# Fitting a nanobody to phosphoribosyl-AMP cyclohydrolase

A surface crowded with glutamates and lysines poses an awkward problem: a binder must accommodate both charges while displacing the water around them. The site considered here, on the histidine biosynthesis enzyme phosphoribosyl-AMP cyclohydrolase, spreads such residues across helices, strands and loops. All structures and binding outcomes below were computed, not measured.

Target sequence: MSSNAKWLNKVKWDEHGLVPVIAQEVGTNDVLMFAWMNRDALAKTIETGEAIYWSRSRKKLWHKGEESGHTQKVHEVRLDCDEDVVLLKVEQVGKIACHTGRHSCFFQKFEGGAKDGDWETVEPVLKNPETIYK

Starting nanobody: EVQLVESGGGLVQAGGSLRLFCAASGFTISDYVLAWLRQAPGKRREWVAMIASSGLTVYADSVKDRFTISRDNAKNTVSLQMNSLKPEDTAIYFCAARWPHILRGKPYTDHWGQGTQVTVSS

The two are predicted to dock like this:
Amino acid sequence: MSSNAKWLNKVKWDEHGLVPVIAQEVGTNDVLMFAWMNRDALAKTIETGEAIYWSRSRKKLWHKGEESGHTQKVHEVRLDCDEDVVLLKVEQVGKIACHTGRHSCFFQKFEGGAKDGDWETVEPVLKNPETIYK
Amino acid sequence: EVQLVESGGGLVQAGGSLRLFCAASGFTISDYVLAWLRQAPGKRREWVAMIASSGLTVYADSVKDRFTISRDNAKNTVSLQMNSLKPEDTAIYFCAARWPHILRGKPYTDHWGQGTQVTVSS
Repeated sequence: MSSNAKWLNKVKWDEHGLVPVIAQEVGTNDVLMFAWMNRDALAKTIETGEAIYWSRSRKKLWHKGEESGHTQKVHEVRLDCDEDVVLLKVEQVGKIACHTGRHSCFFQKFEGGAKDGDWETVEPVLKNPETIYK
Repeated sequence: EVQLVESGGGLVQAGGSLRLFCAASGFTISDYVLAWLRQAPGKRREWVAMIASSGLTVYADSVKDRFTISRDNAKNTVSLQMNSLKPEDTAIYFCAARWPHILRGKPYTDHWGQGTQVTVSS
């Protein structure tokens, strides 16, 4: 379908043609990861029902979990009130969203006060990263 | 009864070509997202290619520019043309059909085939 679809133009793409994306697990509402989409990524995500992101570092489309099998089946796509952030509600295959082998990429939690606080790891490694991609 | 039946697998020399077919019965593929996945011995199943009802395609990096997914709604089939085959392409190839209607609130419906073996000799 045309990349000029009305619903694609609703999104307020940034100066690089990208929109930030939050992936949230259906049922638990856990925030799994944060990523980016261009117009093509969002269109493909909607049309296939699979989460497809834009890799800023590799400058290409990225089908989440393509090699690992830890894909994200998209149940809902939402746009925030300012129309510049996308929320995906996903079923996380294998329950591992992070390349570190963890359920969520948000596994470091700030603990303590401003003087003595630090970041603590609060999510376990569920699967050895060395076995995920091979 | 709902079925997906793959065919066209076999033994082929490296650099050769092979065309896989998947025939659907018990449902009409027109509105489904169709896919091919593969599983090599000792490895997990991985995505190879997808084709939406609109004809939009998505390919795994490892097969891009070598494989082509096509759909024929009139014959109720999906196919995978595989060119420039490598020993690393050796796997059981599975056809899948998915109902992607996130806007309807309907649960995803996945249909899977039994698989067809592709072996690429060096």

Numbering runs sequentially along each chain, without an antibody scheme. The nanobody initially engaged the target through its framework and two binding loops, CDR2 and CDR3. Each candidate was made from, and compared with, the parent sequence, meaning the best design up to that point.

(1) Tyr108→Arg, in CDR3, came out ahead in the prediction. The tyrosine had rested against target Lys73, whereas the arginine found no steady partner. The benefit may have been indirect: binder Lys43, Glu46 and His101 picked up contacts with target Lys134, Glu67 and Lys73, respectively, although binder Ile102 left target Val74. Arg108 was carried forward.

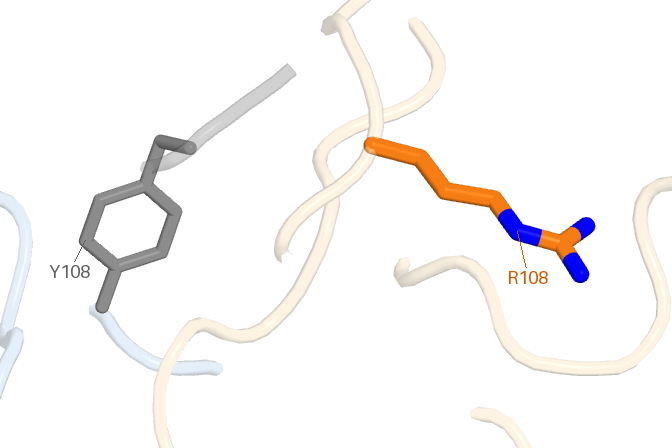
Tyr108→Arg, with the old binder overlaid on the new pose: old side chains are gray, new ones orange and target residues blue, though none is near enough to appear here. Only one of the repeated predictions is pictured each time, with dashes for its possible hydrogen bonds; the text counts only contacts that most of the models share.

(2) Asp110→Glu, also in CDR3, brought a large predicted loss. The aspartate had formed a salt bridge with target Lys73. Glutamate keeps the charge and adds just one methylene group, yet this candidate could not be placed reliably on the target.

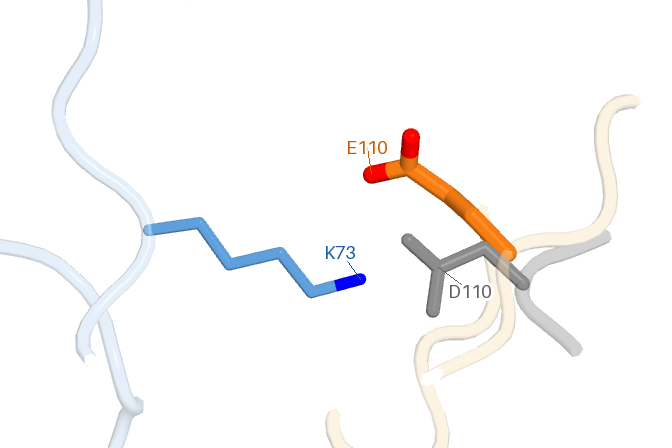
Asp110→Glu overlaid on the earlier pose, beside target Lys73.

(3) Ser54→Arg, in CDR2, left predicted binding about the same. A hydrogen bond to Glu47, on a target helix, became a salt bridge to the same residue. The cost of desolvating and ordering a long, charged side chain may have offset the attraction. Ser54 stayed.

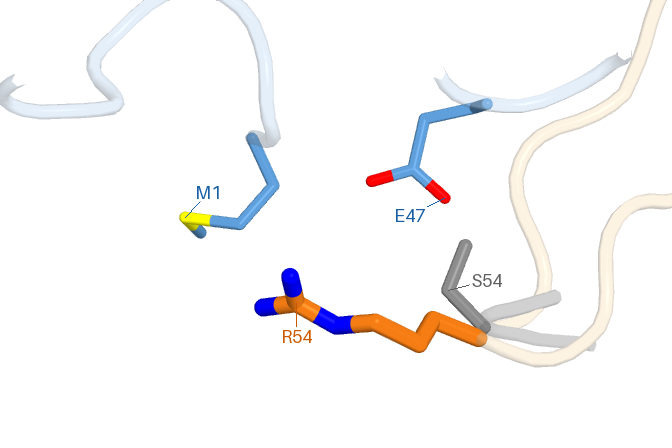
Ser54→Arg with target Met1 and Glu47.

(4) With Leu56→Lys in CDR2, predicted binding was weaker. Leucine had lain against target Lys44 and Glu47, and lysine kept only the latter contact, plausibly because Lys44 repelled it. Binder Lys43 and Glu46 also lost their contacts with target Lys134 and Glu67.

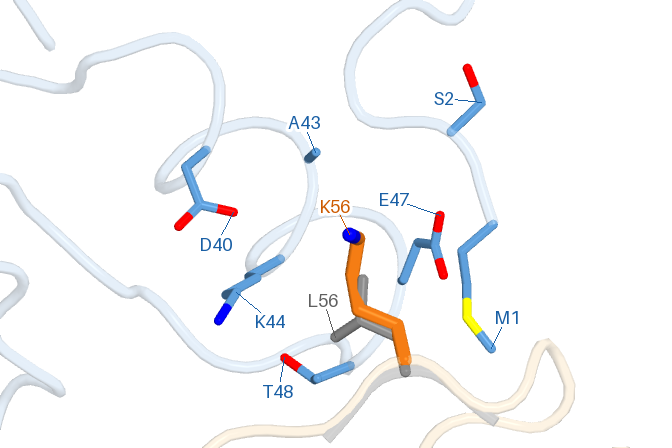
Leu56→Lys among target residues including Lys44, Glu47 and Thr48.

(5) Asp110→Tyr was predicted to destabilize the complex severely. A neutral ring cannot reproduce the salt bridge to target Lys73, which may have contributed, but no dependable binding geometry emerged to show where the tyrosine went.

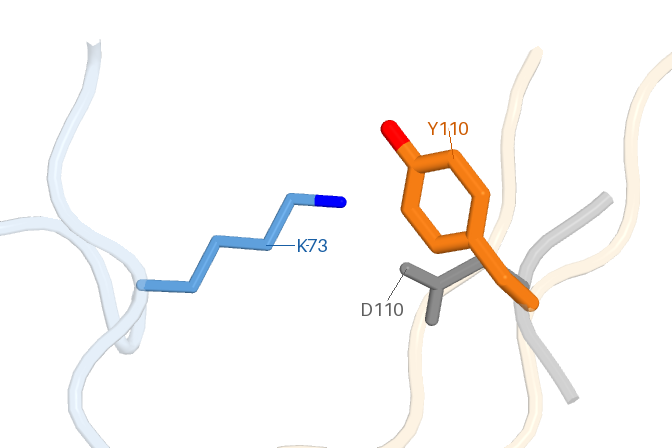
Asp110→Tyr beside target Lys73.

(6) Leu56→Phe + Asp110→Glu came out far behind in the prediction. The pair altered both the side chain lying against target Lys44 and Glu47 and the one paired with target Lys73. The resulting complex was uncertain, and this candidate alone could not apportion the loss, though Glu110 had already fared badly by itself.

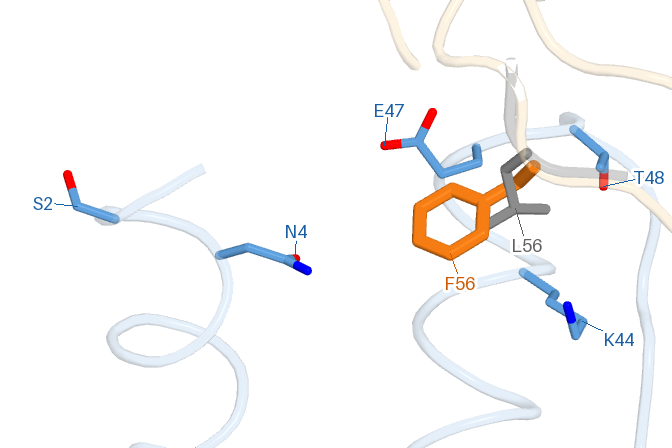
The Leu56→Phe mutation of the pair, with target neighbors including Lys44, Glu47 and Thr48.

(7) The CDR2 candidate Val58→Ala was expected to be a much weaker binder. Valine had touched both Lys44 on the target helix and Ile52 on a target strand. Removing two methyl groups probably left that space underfilled, although the model was too uncertain to confirm it.

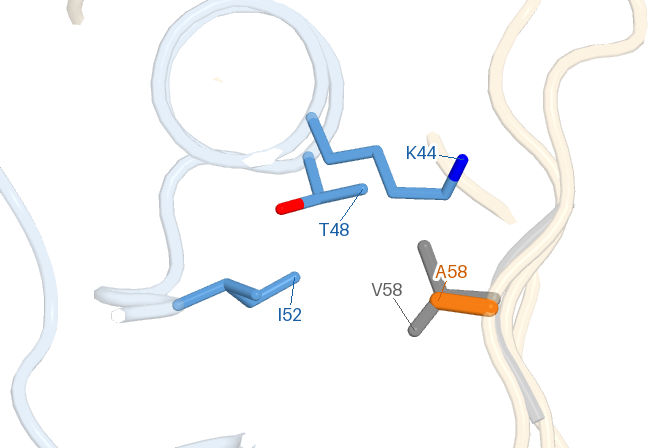
Val58→Ala with target Lys44, Thr48 and Ile52.

(8) Arg98→Ser, in CDR3, made predicted binding far weaker. Arginine had formed a salt bridge with target Glu50 while sitting near the like charge of target Lys73. Serine gave up both charge and reach, and the nanobody had no convincing placement.

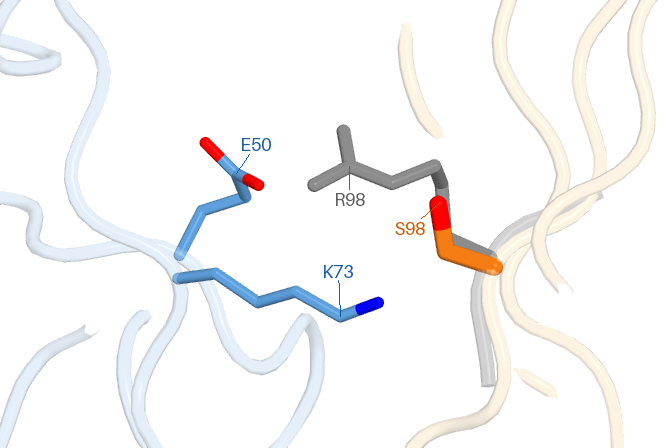
Arg98→Ser overlaid on the earlier pose, with target Glu50 and Lys73.

(9) For Ser54→Asp, the predicted loss was large. Serine had hydrogen-bonded to target Glu47, and the new contacts could not be trusted. Repulsion between carboxylates is a reasonable inference, since neutral serine and positive arginine were both accommodated.

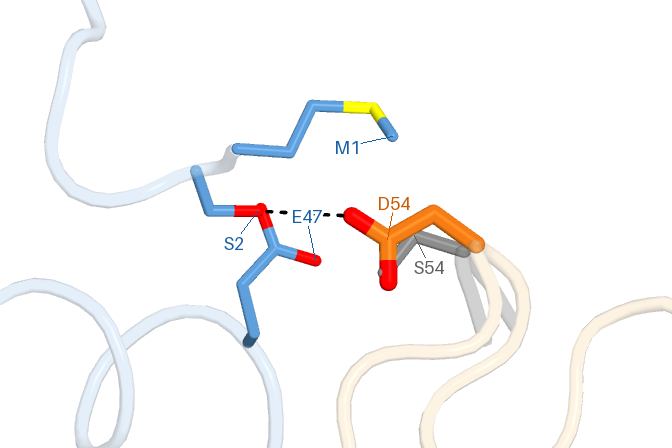
Ser54→Asp with target Met1, Ser2 and Glu47.

(10) Leu56→Phe on its own fell far behind the parent sequence in the prediction, with no well-defined binding mode. Being hydrophobic was evidently insufficient here. A broad, rigid ring may fit against target Lys44 and Glu47 less well than branched leucine.

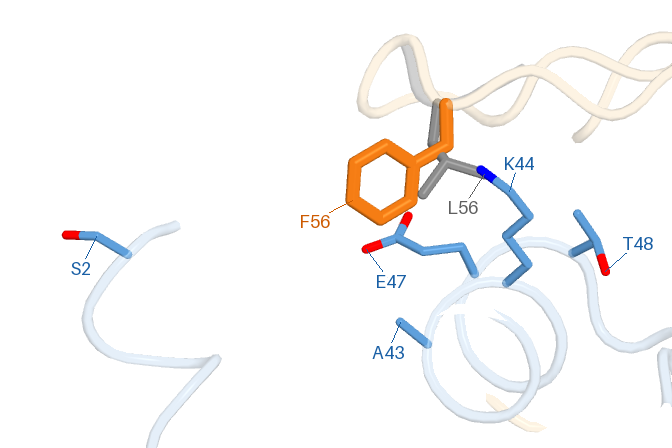
Leu56→Phe near target residues including Ala43, Lys44 and Glu47.

(11) Ala52→Val, in CDR2, was predicted to destabilize the complex greatly. Alanine's methyl group had sat against target Glu47, perhaps with no room for a branched replacement. No reliable structure was available to check that idea.

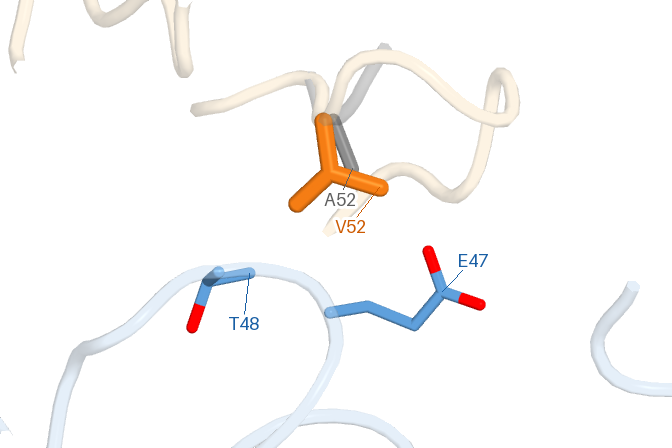
Ala52→Val overlaid on the earlier pose, with target Glu47 and Thr48.

(12) Val58→Tyr produced a predicted gain. Tyrosine preserved the contacts with target Lys44 and Ile52, extended to target Leu61 and His63, and hydrogen-bonded to the His63 backbone. Together with the alanine result, this suggested a space that rewarded filling, with a polar group to satisfy at its edge. Tyr58 joined Arg108 in the parent sequence.

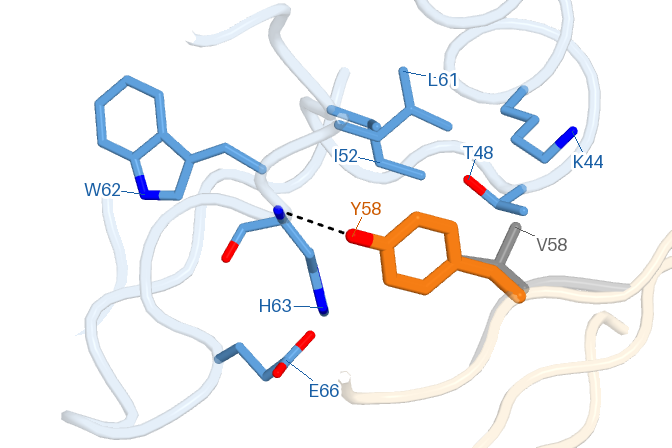
Val58→Tyr among target residues including Lys44, Ile52, Leu61 and His63.

(13) Asp110→Glu, now alongside Tyr58, again came out far behind in the prediction. This time the salt bridge to target Lys73 visibly survived. The backbone of binder Thr57 gained a hydrogen bond to target Lys44, while binder Arg98 bonded to the backbones of target Thr48 and Gly49 and no longer held its charge near Lys73. These seemingly favorable changes do not explain the loss.

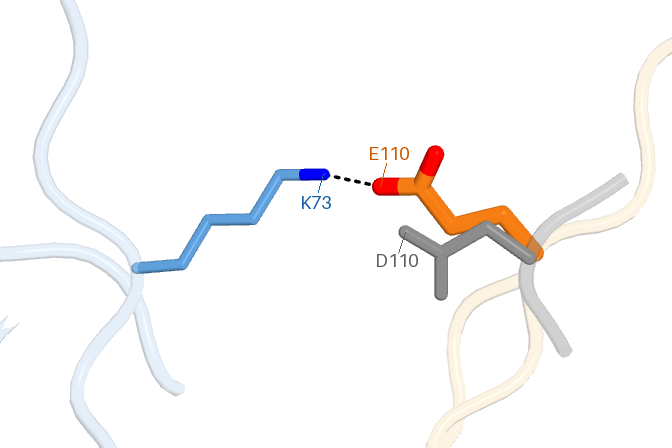
Asp110→Glu with target Lys73.

(14) Arg98→Asn was expected to give a far weaker binder. Arginine had paired with target Glu50 and leaned on target Lys73, whereas the asparagine candidate settled into no trustworthy arrangement. Like serine, this polar side chain may simply have been too short.

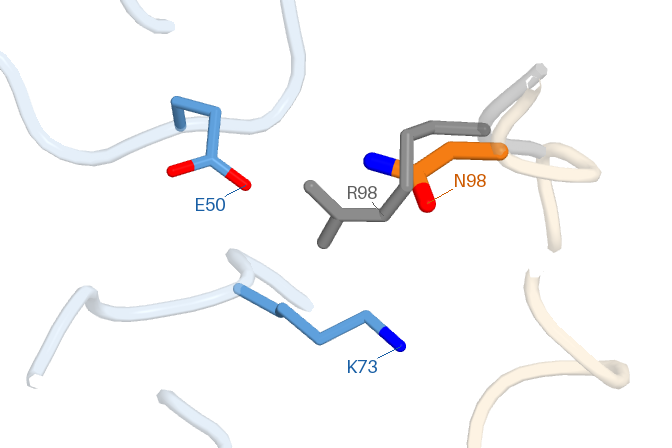
Arg98→Asn overlaid on the earlier pose, near target Glu50 and Lys73.

(15) Arg98→Trp + Asp110→Glu was predicted to stabilize the complex. Tryptophan surrendered the salt bridge to target Glu50 and the packing against target Lys73, but removed a positive charge near that lysine and hydrogen-bonded to the target's Thr48 backbone. Glu110 maintained the Lys73 salt bridge. Binder Thr57, Tyr58 and Arg108 gained hydrogen bonds to target Lys44, Glu66 and Gly49, respectively, while losses included the backbone bond from binder Trp47 to target Glu66. Comparison with candidate 13 showed that tryptophan helped when Glu110 was present, but Trp98 was never tried with Asp110. Both mutations were kept.

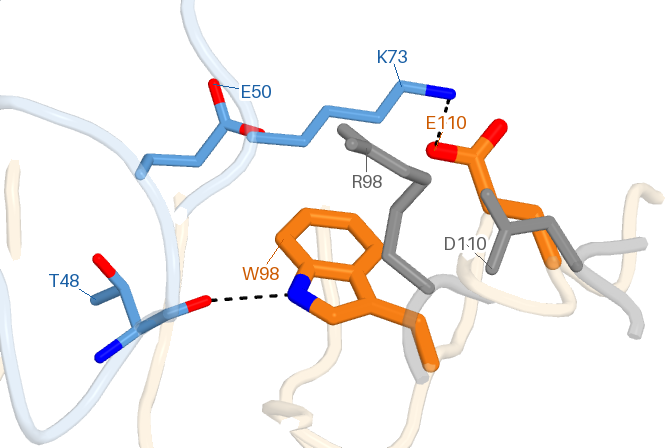
Arg98→Trp + Asp110→Glu with target Thr48, Glu50 and Lys73.

(16) With Trp99→Thr in CDR3, predicted binding was stronger. Neither side chain consistently touched the target, so the smaller residue may have let the loop settle differently. Binder Trp98 and Leu103 now met target Glu50 and Glu47, respectively, and binder His101 hydrogen-bonded to target His75, while binder Arg108 lost its bond to target Gly49. Thr99 entered the parent sequence.

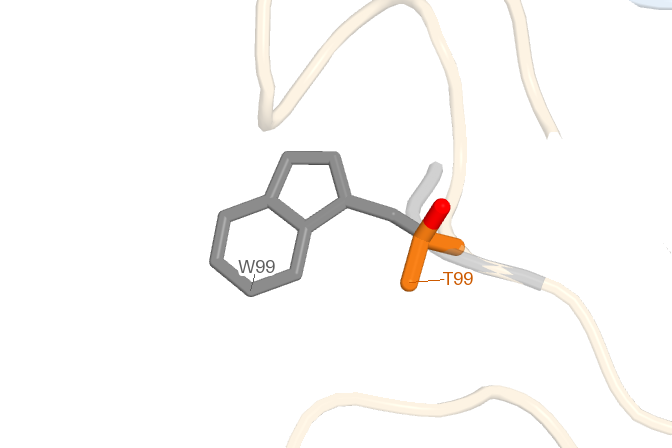
Trp99→Thr, with no target residue near enough to draw.

(17) Trp98→Val led to a large predicted loss. Valine made no lasting contact, forfeiting both the hydrogen bond to target Thr48 and the packing against target Glu50. Binder Pro100 reached target Gly49, but binder Ile102 slipped off target Val74. As with serine and asparagine, insufficient reach was a likely cause, and Trp98 stayed.

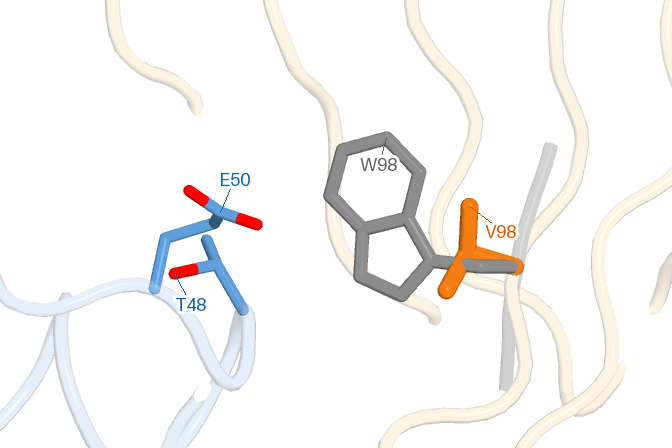
Trp98→Val with target Thr48 and Glu50.

The best design overall was candidate 16, carrying Val58→Tyr + Arg98→Trp + Trp99→Thr + Tyr108→Arg + Asp110→Glu. It came out far ahead of the starting nanobody in the prediction, with a confidently modelled interface.

Final sequence: EVQLVESGGGLVQAGGSLRLFCAASGFTISDYVLAWLRQAPGKRREWVAMIASSGLTYYADSVKDRFTISRDNAKNTVSLQMNSLKPEDTAIYFCAAWTPHILRGKPRTEHWGQGTQVTVSS

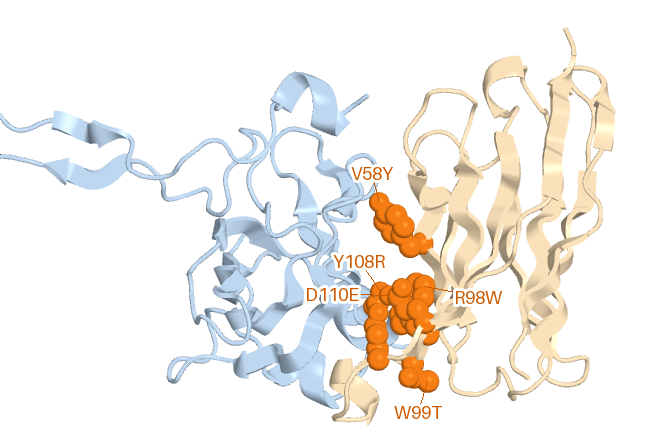
The whole final complex, with the target pale blue, the binder pale orange and side chains that differ from the start as orange spheres.

Along the target helix bearing Lys44, Glu47 and Thr48, the predictions favor a closely fitted CDR2: tiny Ala52, a hydrogen-bond donor at 54 and aliphatic Leu56. At binder position 58 they favor tyrosine, which covered target Ile52, Leu61 and His63 while making hydrogen bonds. Framework residues, never varied here, extended the final interface, with binder Trp47 against target His63, Glu66 and Thr71, and binder Asp61 paired with target Lys60.

In CDR3, the predictions favor a large hydrogen-bond donor at 98 that reaches target Thr48 and Glu50, threonine over tryptophan at 99, and arginine at 108, which ultimately formed a salt bridge with target Glu50. Binder Ile102 supplied hydrophobic contact with target Ile46, Val74 and Val77. Target Lys73 is best met by an acid at binder position 110, with glutamate faring well only alongside Trp98. The binder choices to avoid, by these predictions, are valine at 52, negative charge at 54, lysine or phenylalanine at 56, alanine at 58, short side chains at 98 and tyrosine at 110.